Antibody Fv designs against a nucleoside 2-deoxyribosyltransferase

The starting design is an antibody Fv that sits across a helix and its flanking loops on nucleoside 2-deoxyribosyltransferase from Candidatus Saccharibacteria. All structures and outcomes here are computer predictions, not laboratory measurements.

Target: MQANYSNQPLHHPTPGQPAIFLAGPTPRFDVASQQLISASWRPEAVRIFAALGYEGIVYAPENHDASPQRELDLLKQARWEWEALDAATVVLFWVPRVIDRSLPTLGMPAFTTNVEFGFHIGKNPAKVIYGHPESAPKTRYLDALYTEHTGRQPGKTLEETITQAIACARALQAQDN

Starting design: VH: QVQLVQSGAEVKKPGSSVKVSCKASGGNFRNDAISWVRQAPGQGLEWMGWIFVRTGNTNYAQKFQGRVIITADESSNTAYMELNSLKSEDTAVYYCAKYDFWRRLLDDNEDLSDIEIWGQGTMVTVSS VL: DIVLTQTPLSLPVSLGDQASISCRSSQSLQDGDGVNYLHWYLQKPGQSPKLLIYKASNRISGVPDRFSGSGSGTDFTLKISRVEAEDLGVYFCSQDSISYPITFGAGTKLELK

Predicted starting complex, target first:
Amino acid sequence: MQANYSNQPLHHPTPGQPAIFLAGPTPRFDVASQQLISASWRPEAVRIFAALGYEGIVYAPENHDASPQRELDLLKQARWEWEALDAATVVLFWVPRVIDRSLPTLGMPAFTTNVEFGFHIGKNPAKVIYGHPESAPKTRYLDALYTEHTGRQPGKTLEETITQAIACARALQAQDN
Amino acid sequence: QVQLVQSGAEVKKPGSSVKVSCKASGGNFRNDAISWVRQAPGQGLEWMGWIFVRTGNTNYAQKFQGRVIITADESSNTAYMELNSLKSEDTAVYYCAKYDFWRRLLDDNEDLSDIEIWGQGTMVTVSS
Amino acid sequence: DIVLTQTPLSLPVSLGDQASISCRSSQSLQDGDGVNYLHWYLQKPGQSPKLLIYKASNRISGVPDRFSGSGSGTDFTLKISRVEAEDLGVYFCSQDSISYPITFGAGTKLELK
């Protein structure tokens, strides 16, 4: 298993090597203090991929060390993500949304993730794997789009969603042969 | 307004297949999700799977995976359920049901009288 | 799969009695917005099931107000305030939580003493 972060050069898959892109909310930091407001779910995802024996690439659009992104190079970051998405066999959406008015920025609202999900489910639903914890609010529209356009049910844990993504990647590569 | 009319009762031998039809009238068939549910004599209800007519995507209960095929024909407003390799334990009434997937999820509850409509049922008897 | 356990399995009543039927789920049916994906059906002899209560507490149009649903999470109740002859039959609970296959309770037969 090979984790590739957006602050590193993009690793291109070799023929037959699967690649899974981890879509979803990114960690949030307080601008003034640089303190963490909401942690990334992707470190746990990487551990689960390793524990399941996955032998492909995992694309993580965040810094390897979980540090805040300070560089305002929107084109460089967007280009890395575009190339990673083009190379990916599967785009995995994990939506651990939290909407809590007592937290800075509502906690983990994942508003941009909704737009990205809608784009990918409309463009290439076969490559989309999606899940969220049962406690996540405001997921019903995503659930409906996913189920109707893929026939799949949303994953209810991160491990289940990753298991589905690995299976999906293998199935899609078998079709190409 | 919406009605689902199923094909008639069938008697089948073990090892054969059955294909039950479910014809919709009223509404817009392309927008429907069609669910199939069976009920053995004197027993409860068992969901078999569904089809989303617009996309053709299906989802089957694990128990029936590999034996059931659910299809839809938009030109005739008809959904079908085919069950293969029949056994005596497959003797049951088979129901189709219109499942208004989007209205159930998006909390549009102004008129719920047609949110779920069932066919009359089709008795399938499997006997040697 | 989500298991729904109904109690009682048989409920003998006299007309005019109050009836109460319980459905317990093996896991929560409530989503992150507080919506409970638990539904109630009545099946009369020789008929297909008919949906009565939708999302725990919402009566379908045409269902009399003597029917009420309540509960959340794992514990749900259907009540009939004054049983009439047309209410006799088998009551099922059902769940359609999006991440699970649809399942049904075993049923409760409401019958005259």

Numbering runs sequentially along each chain. Binder residues carry VH or VL, and unprefixed residues belong to the target. CDR-H2 gathers around E148 and the backbone through G151, while CDR-H3 lies along the helix from R140 to E148. CDR-L1 meets E134 to R140, and CDR-L3 reaches E134, D143 and the loop from Q153 to K156. Each design is made from and compared with the template, the best design so far.

The first design combines VH W102M and VH D107E in CDR-H3. The tryptophan packs against Y141, A144, L145 and E148 and hydrogen-bonds to E148, while the aspartate only grazes R140. The pair is expected to reduce affinity, and the template stays. No reliable pose emerges. Methionine cannot supply the bond to E148, which may matter, but neither change is tested alone.

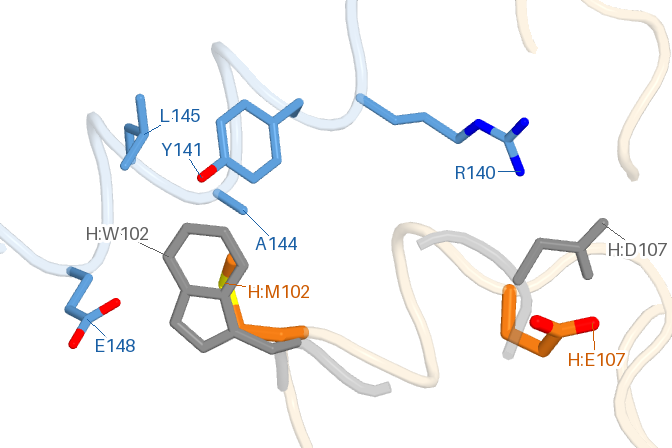
VH W102M and VH D107E near R140, Y141, A144, L145 and E148, with old side chains gray, new ones orange and target residues blue. These views use one predicted model apiece and draw its polar contacts as dashes; the discussion ignores those that don't recur across predictions.

Next come VL Y37W in CDR-L1, and VL S97K and VL I98F in CDR-L3. The tyrosine brushes R140, the serine has no lasting contact, and the isoleucine rests on D143 and P154. Together they are expected to enhance affinity, and all three enter the template. VL W37 packs on R140, VL K97 forms a salt bridge with E134, and VL F98 lies against E134 and K156 while its backbone bonds to Q153. Some VH contacts fade, but the added charge pairing and aromatic packing plausibly outweigh them.

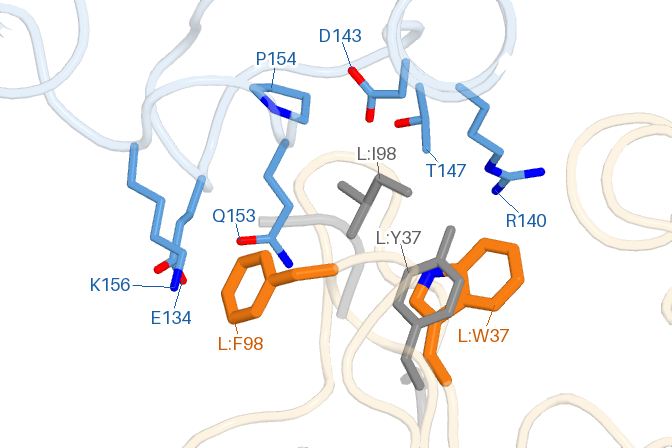
VL I98F and VL Y37W with E134, R140, D143, Q153, P154 and K156.

In CDR-H2, VH F52Y accompanies VH N59H. The phenylalanine packs on T147 and E148, and the asparagine hydrogen-bonds to the G151 backbone. A large reduction in affinity is expected, so both are dropped. The Fv cannot be placed with confidence. Histidine may fit the backbone bond poorly, though the tyrosine could also contribute.

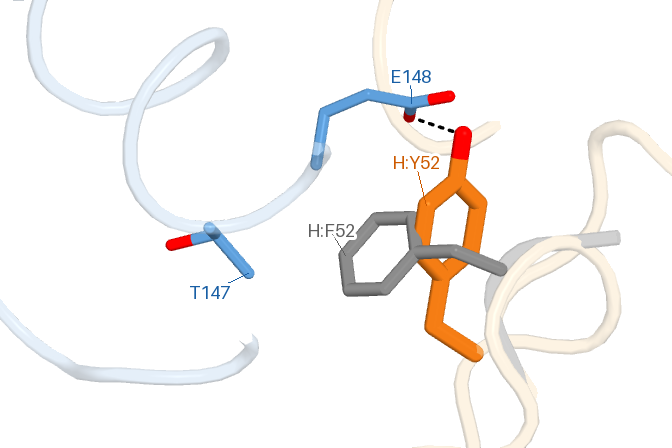
VH F52Y beside T147 and E148.

Another design carries VH F52Q, VL D33T and VL F98L. The phenylalanines cover T147 and E148 (VH) and E134 and K156 (VL). The aspartate touches P137, bonds to the K138 backbone and pairs with the charges of K138 and R140. This set is expected to reduce affinity sharply and is discarded. Its pose is uncertain, perhaps because aromatic surface and a complementary charge vanish together.

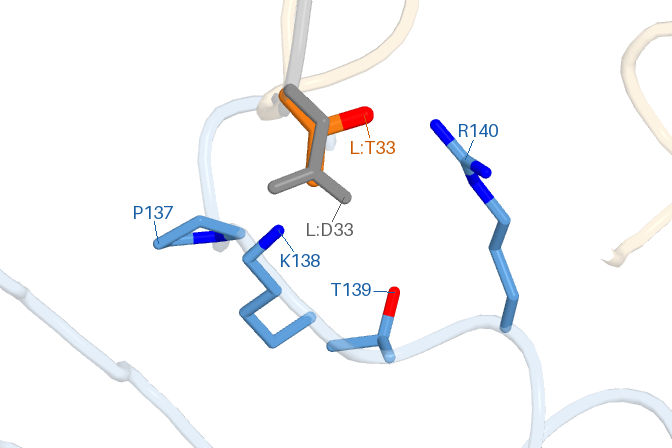
VL D33T, laid onto the template's pose, with P137, K138, T139 and R140.

VL G32F alters a CDR-L1 glycine whose backbone hydrogen-bonds to that of E134. Affinity is expected to fall steeply, and the glycine stays. The model finds no dependable arrangement. Such a close backbone approach probably leaves little room for a ring, or needs a conformation that glycine adopts most easily.

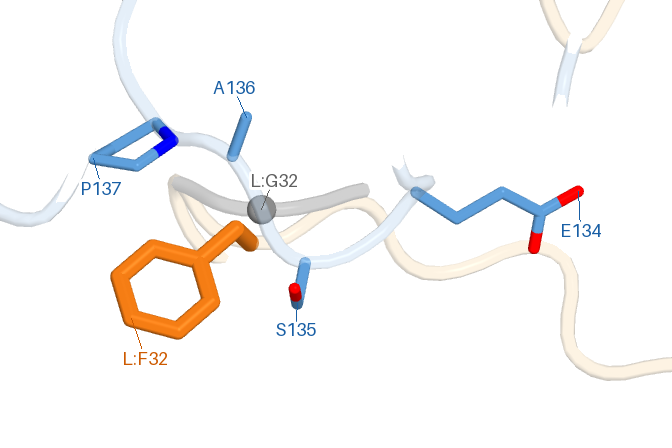
VL G32F alongside E134, S135, A136 and P137.

VH F101Y and VL D31Q replace a ring lying on A144 and T147 and an aspartate that forms a salt bridge with R140 in the template. The two are expected to reduce affinity greatly, and neither is kept. With no trustworthy pose, one can only suspect the lost charge pair or a hydroxyl crowded against the helix.

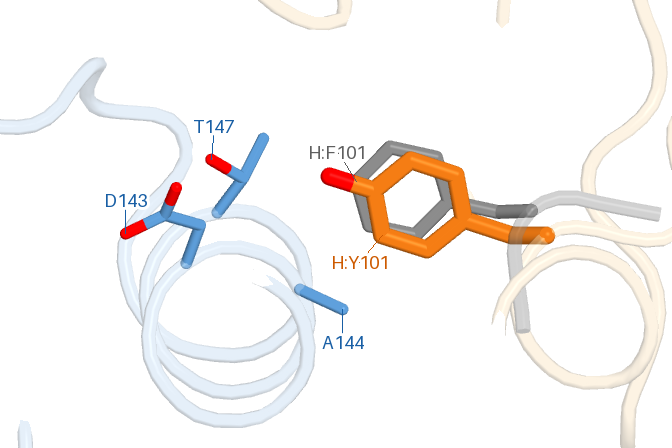
VH F101Y near D143, A144 and T147.

VL S99L and VL Y100W change neighbors in CDR-L3. The serine now has no stable contact, while the tyrosine packs on T147 and Q153 and bonds to the G151 and Q153 backbones. This design is expected to enhance affinity greatly and becomes the template. VL L99 packs on R140 and D143, and VL W100 keeps the packing and its own backbone bond to Q153. R140 exchanges its salt bridge with VL D31 for one with VL D96, whose backbone also bonds to it. Closer seating of the loop against the helix may explain the gain, which belongs to the pair.

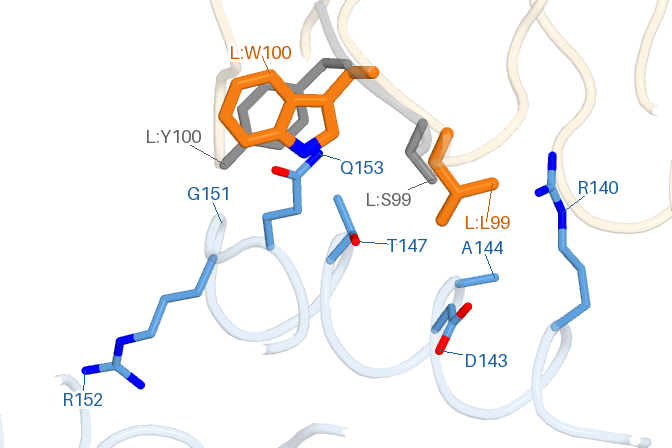
VL Y100W and VL S99L with R140, D143, A144, T147, G151 and Q153.

VH L105E is tried with VL K97G. The leucine packs on R140 and Y141, and the lysine pairs with E134 while its backbone bonds to R140. The expected result is much lower affinity, leaving the template unchanged. The glutamate hardly reaches R140 despite its opposite charge, and the glycine holds no contact. VL D96 also lets go of R140 and VL F98 loses its bond to Q153, suggesting that CDR-L3 loosens.

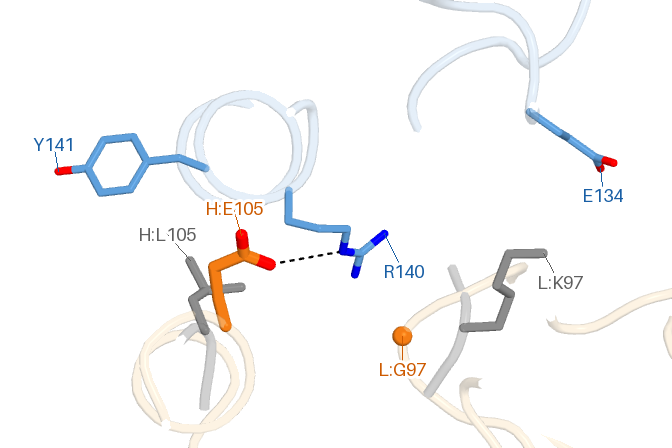
VH L105E and VL K97G with E134, R140 and Y141.

VH F52R and VL W100N remove the rings that sit on T147 and E148 and on Q153, respectively. They are expected to reduce affinity substantially and are set aside. No convincing complex is predicted. Arginine could in principle pair with E148, but these polar side chains probably replace the ring packing poorly.

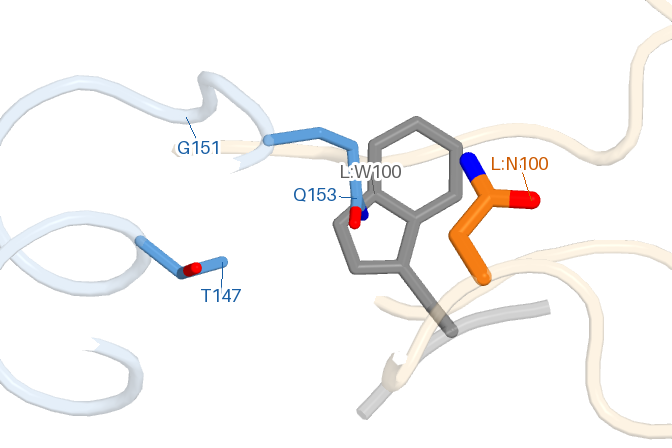
VL W100N near T147, G151 and Q153.

The next pair is VH T55M and VL F98V. The threonine bonds to the E148 backbone and packs on E148 and H149, while the phenylalanine covers E134 and K156. Here a large drop in affinity is expected, and the template stands. Methionine keeps the packing but not the bond, and VH N57 loses its bond to the H149 backbone. Valine retains only the backbone bond to Q153. Both the hydroxyl and the ring may therefore be useful.

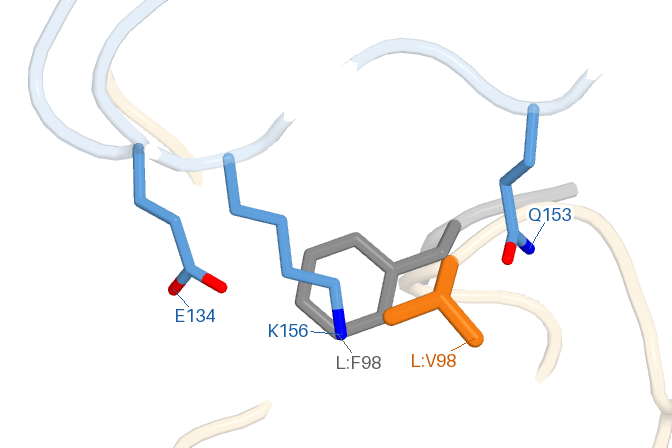
VL F98V with E134, Q153 and K156.

VL W37K replaces the tryptophan that packs on R140. On its own it is expected to reduce affinity strongly, so the tryptophan remains. The lysine finds no stable partner, R140 loses its bonds to VL D96 and VL K97, and the positive VL K55 ends up near it. The broad ring probably holds the arginine in position, which another positive charge cannot do.

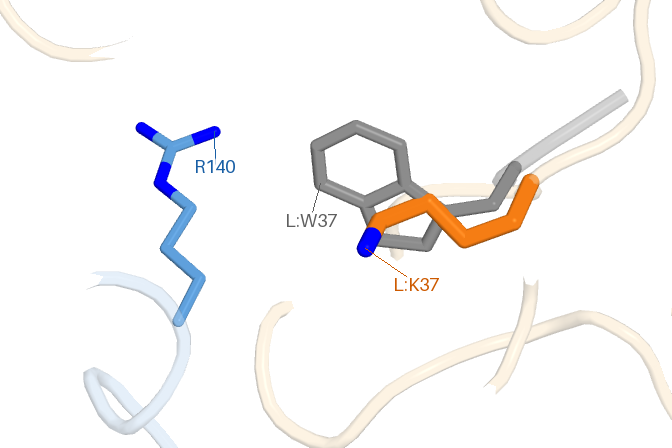
VL W37K beside R140.

VH F52Y returns, now with VL K97L. The phenylalanine rests on T147 and E148, and the lysine pairs with E134. This combination is expected to reduce affinity and is not carried forward. Tyrosine preserves the packing, and leucine keeps the backbone bond to R140 but loses the salt bridge. That loss is the likeliest cause, although a cost from the tyrosine cannot be excluded.

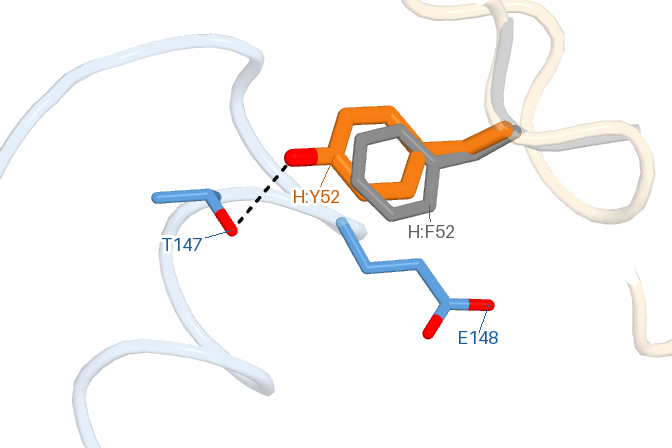
VH F52Y with T147 and E148.

VH F52L, VH L105P and VL D33L arrive together. The original residues contact T147 and E148, R140 and Y141, and P137 and K138, respectively. Expected affinity is far lower, and none is retained. The placement of the Fv is unresolved. Leucine cannot pair with K138 and proline may bend CDR-H3, but the effects cannot be separated.

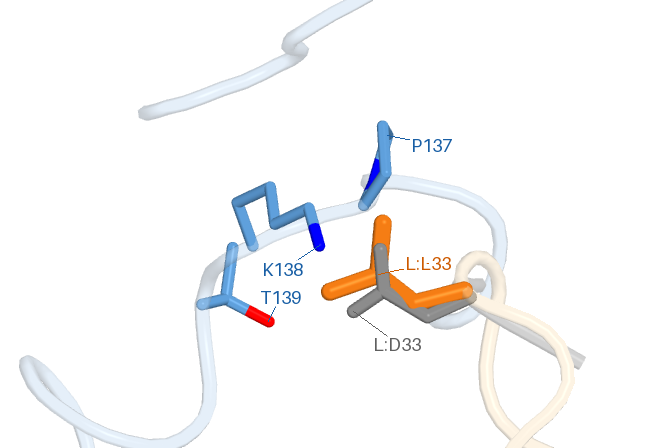
VL D33L, overlaid on the template's pose, with P137, K138 and T139.

VH W102R exchanges the tryptophan that packs on Y141, A144 and L145 and hydrogen-bonds to E148. The change is expected to enhance affinity and joins the template. Arginine gives up the packing and forms a salt bridge with E148. Since the methionine design fared worse, a polar partner for this glutamate may matter more here than hydrophobic bulk.

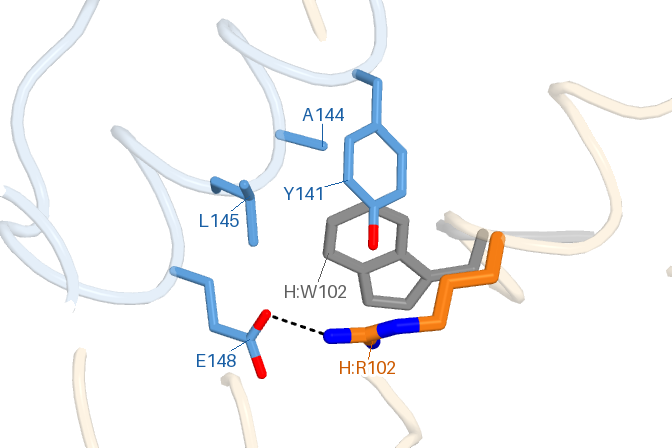
VH W102R with Y141, A144, L145 and E148.

The best design overall carries VH W102R and VL Y37W, S97K, I98F, S99L and Y100W. Its interface is confidently modelled, and its expected affinity is far above that of the start.

Final design: VH: QVQLVQSGAEVKKPGSSVKVSCKASGGNFRNDAISWVRQAPGQGLEWMGWIFVRTGNTNYAQKFQGRVIITADESSNTAYMELNSLKSEDTAVYYCAKYDFRRRLLDDNEDLSDIEIWGQGTMVTVSS VL: DIVLTQTPLSLPVSLGDQASISCRSSQSLQDGDGVNWLHWYLQKPGQSPKLLIYKASNRISGVPDRFSGSGSGTDFTLKISRVEAEDLGVYFCSQDKFLWPITFGAGTKLELK

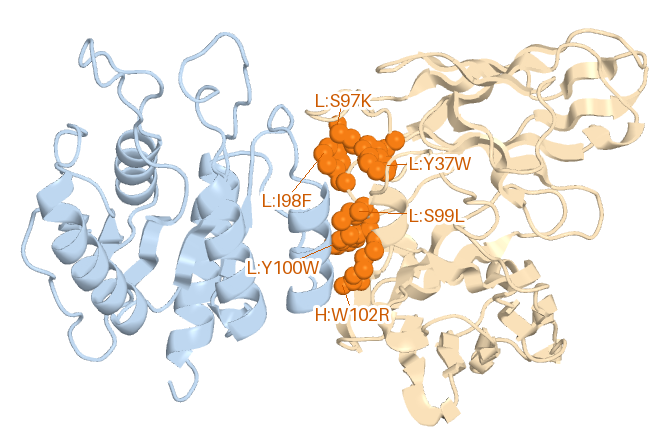
The whole final complex, with the target pale blue, the binder pale orange and side chains that differ from the start as orange spheres.

The predictions favor matching this target's charges: arginines at VH 54 and 102 for E148, lysine at VL 97 for E134, and aspartates at VL 33 and 96 for K138 and R140. They also favor packing around R140 from tryptophan at VL 37 and leucines at VL 99 and VH 105, with aromatic rings at VL 98 and 100 along the neighboring loops. Phenylalanines at VH 52 and 101 and the small polar residues at VH 55, 57 and 59 appear worth keeping, although none is tested alone. The clearest things to avoid are a bulky side chain in place of VL G32 and a positive charge in place of VL W37.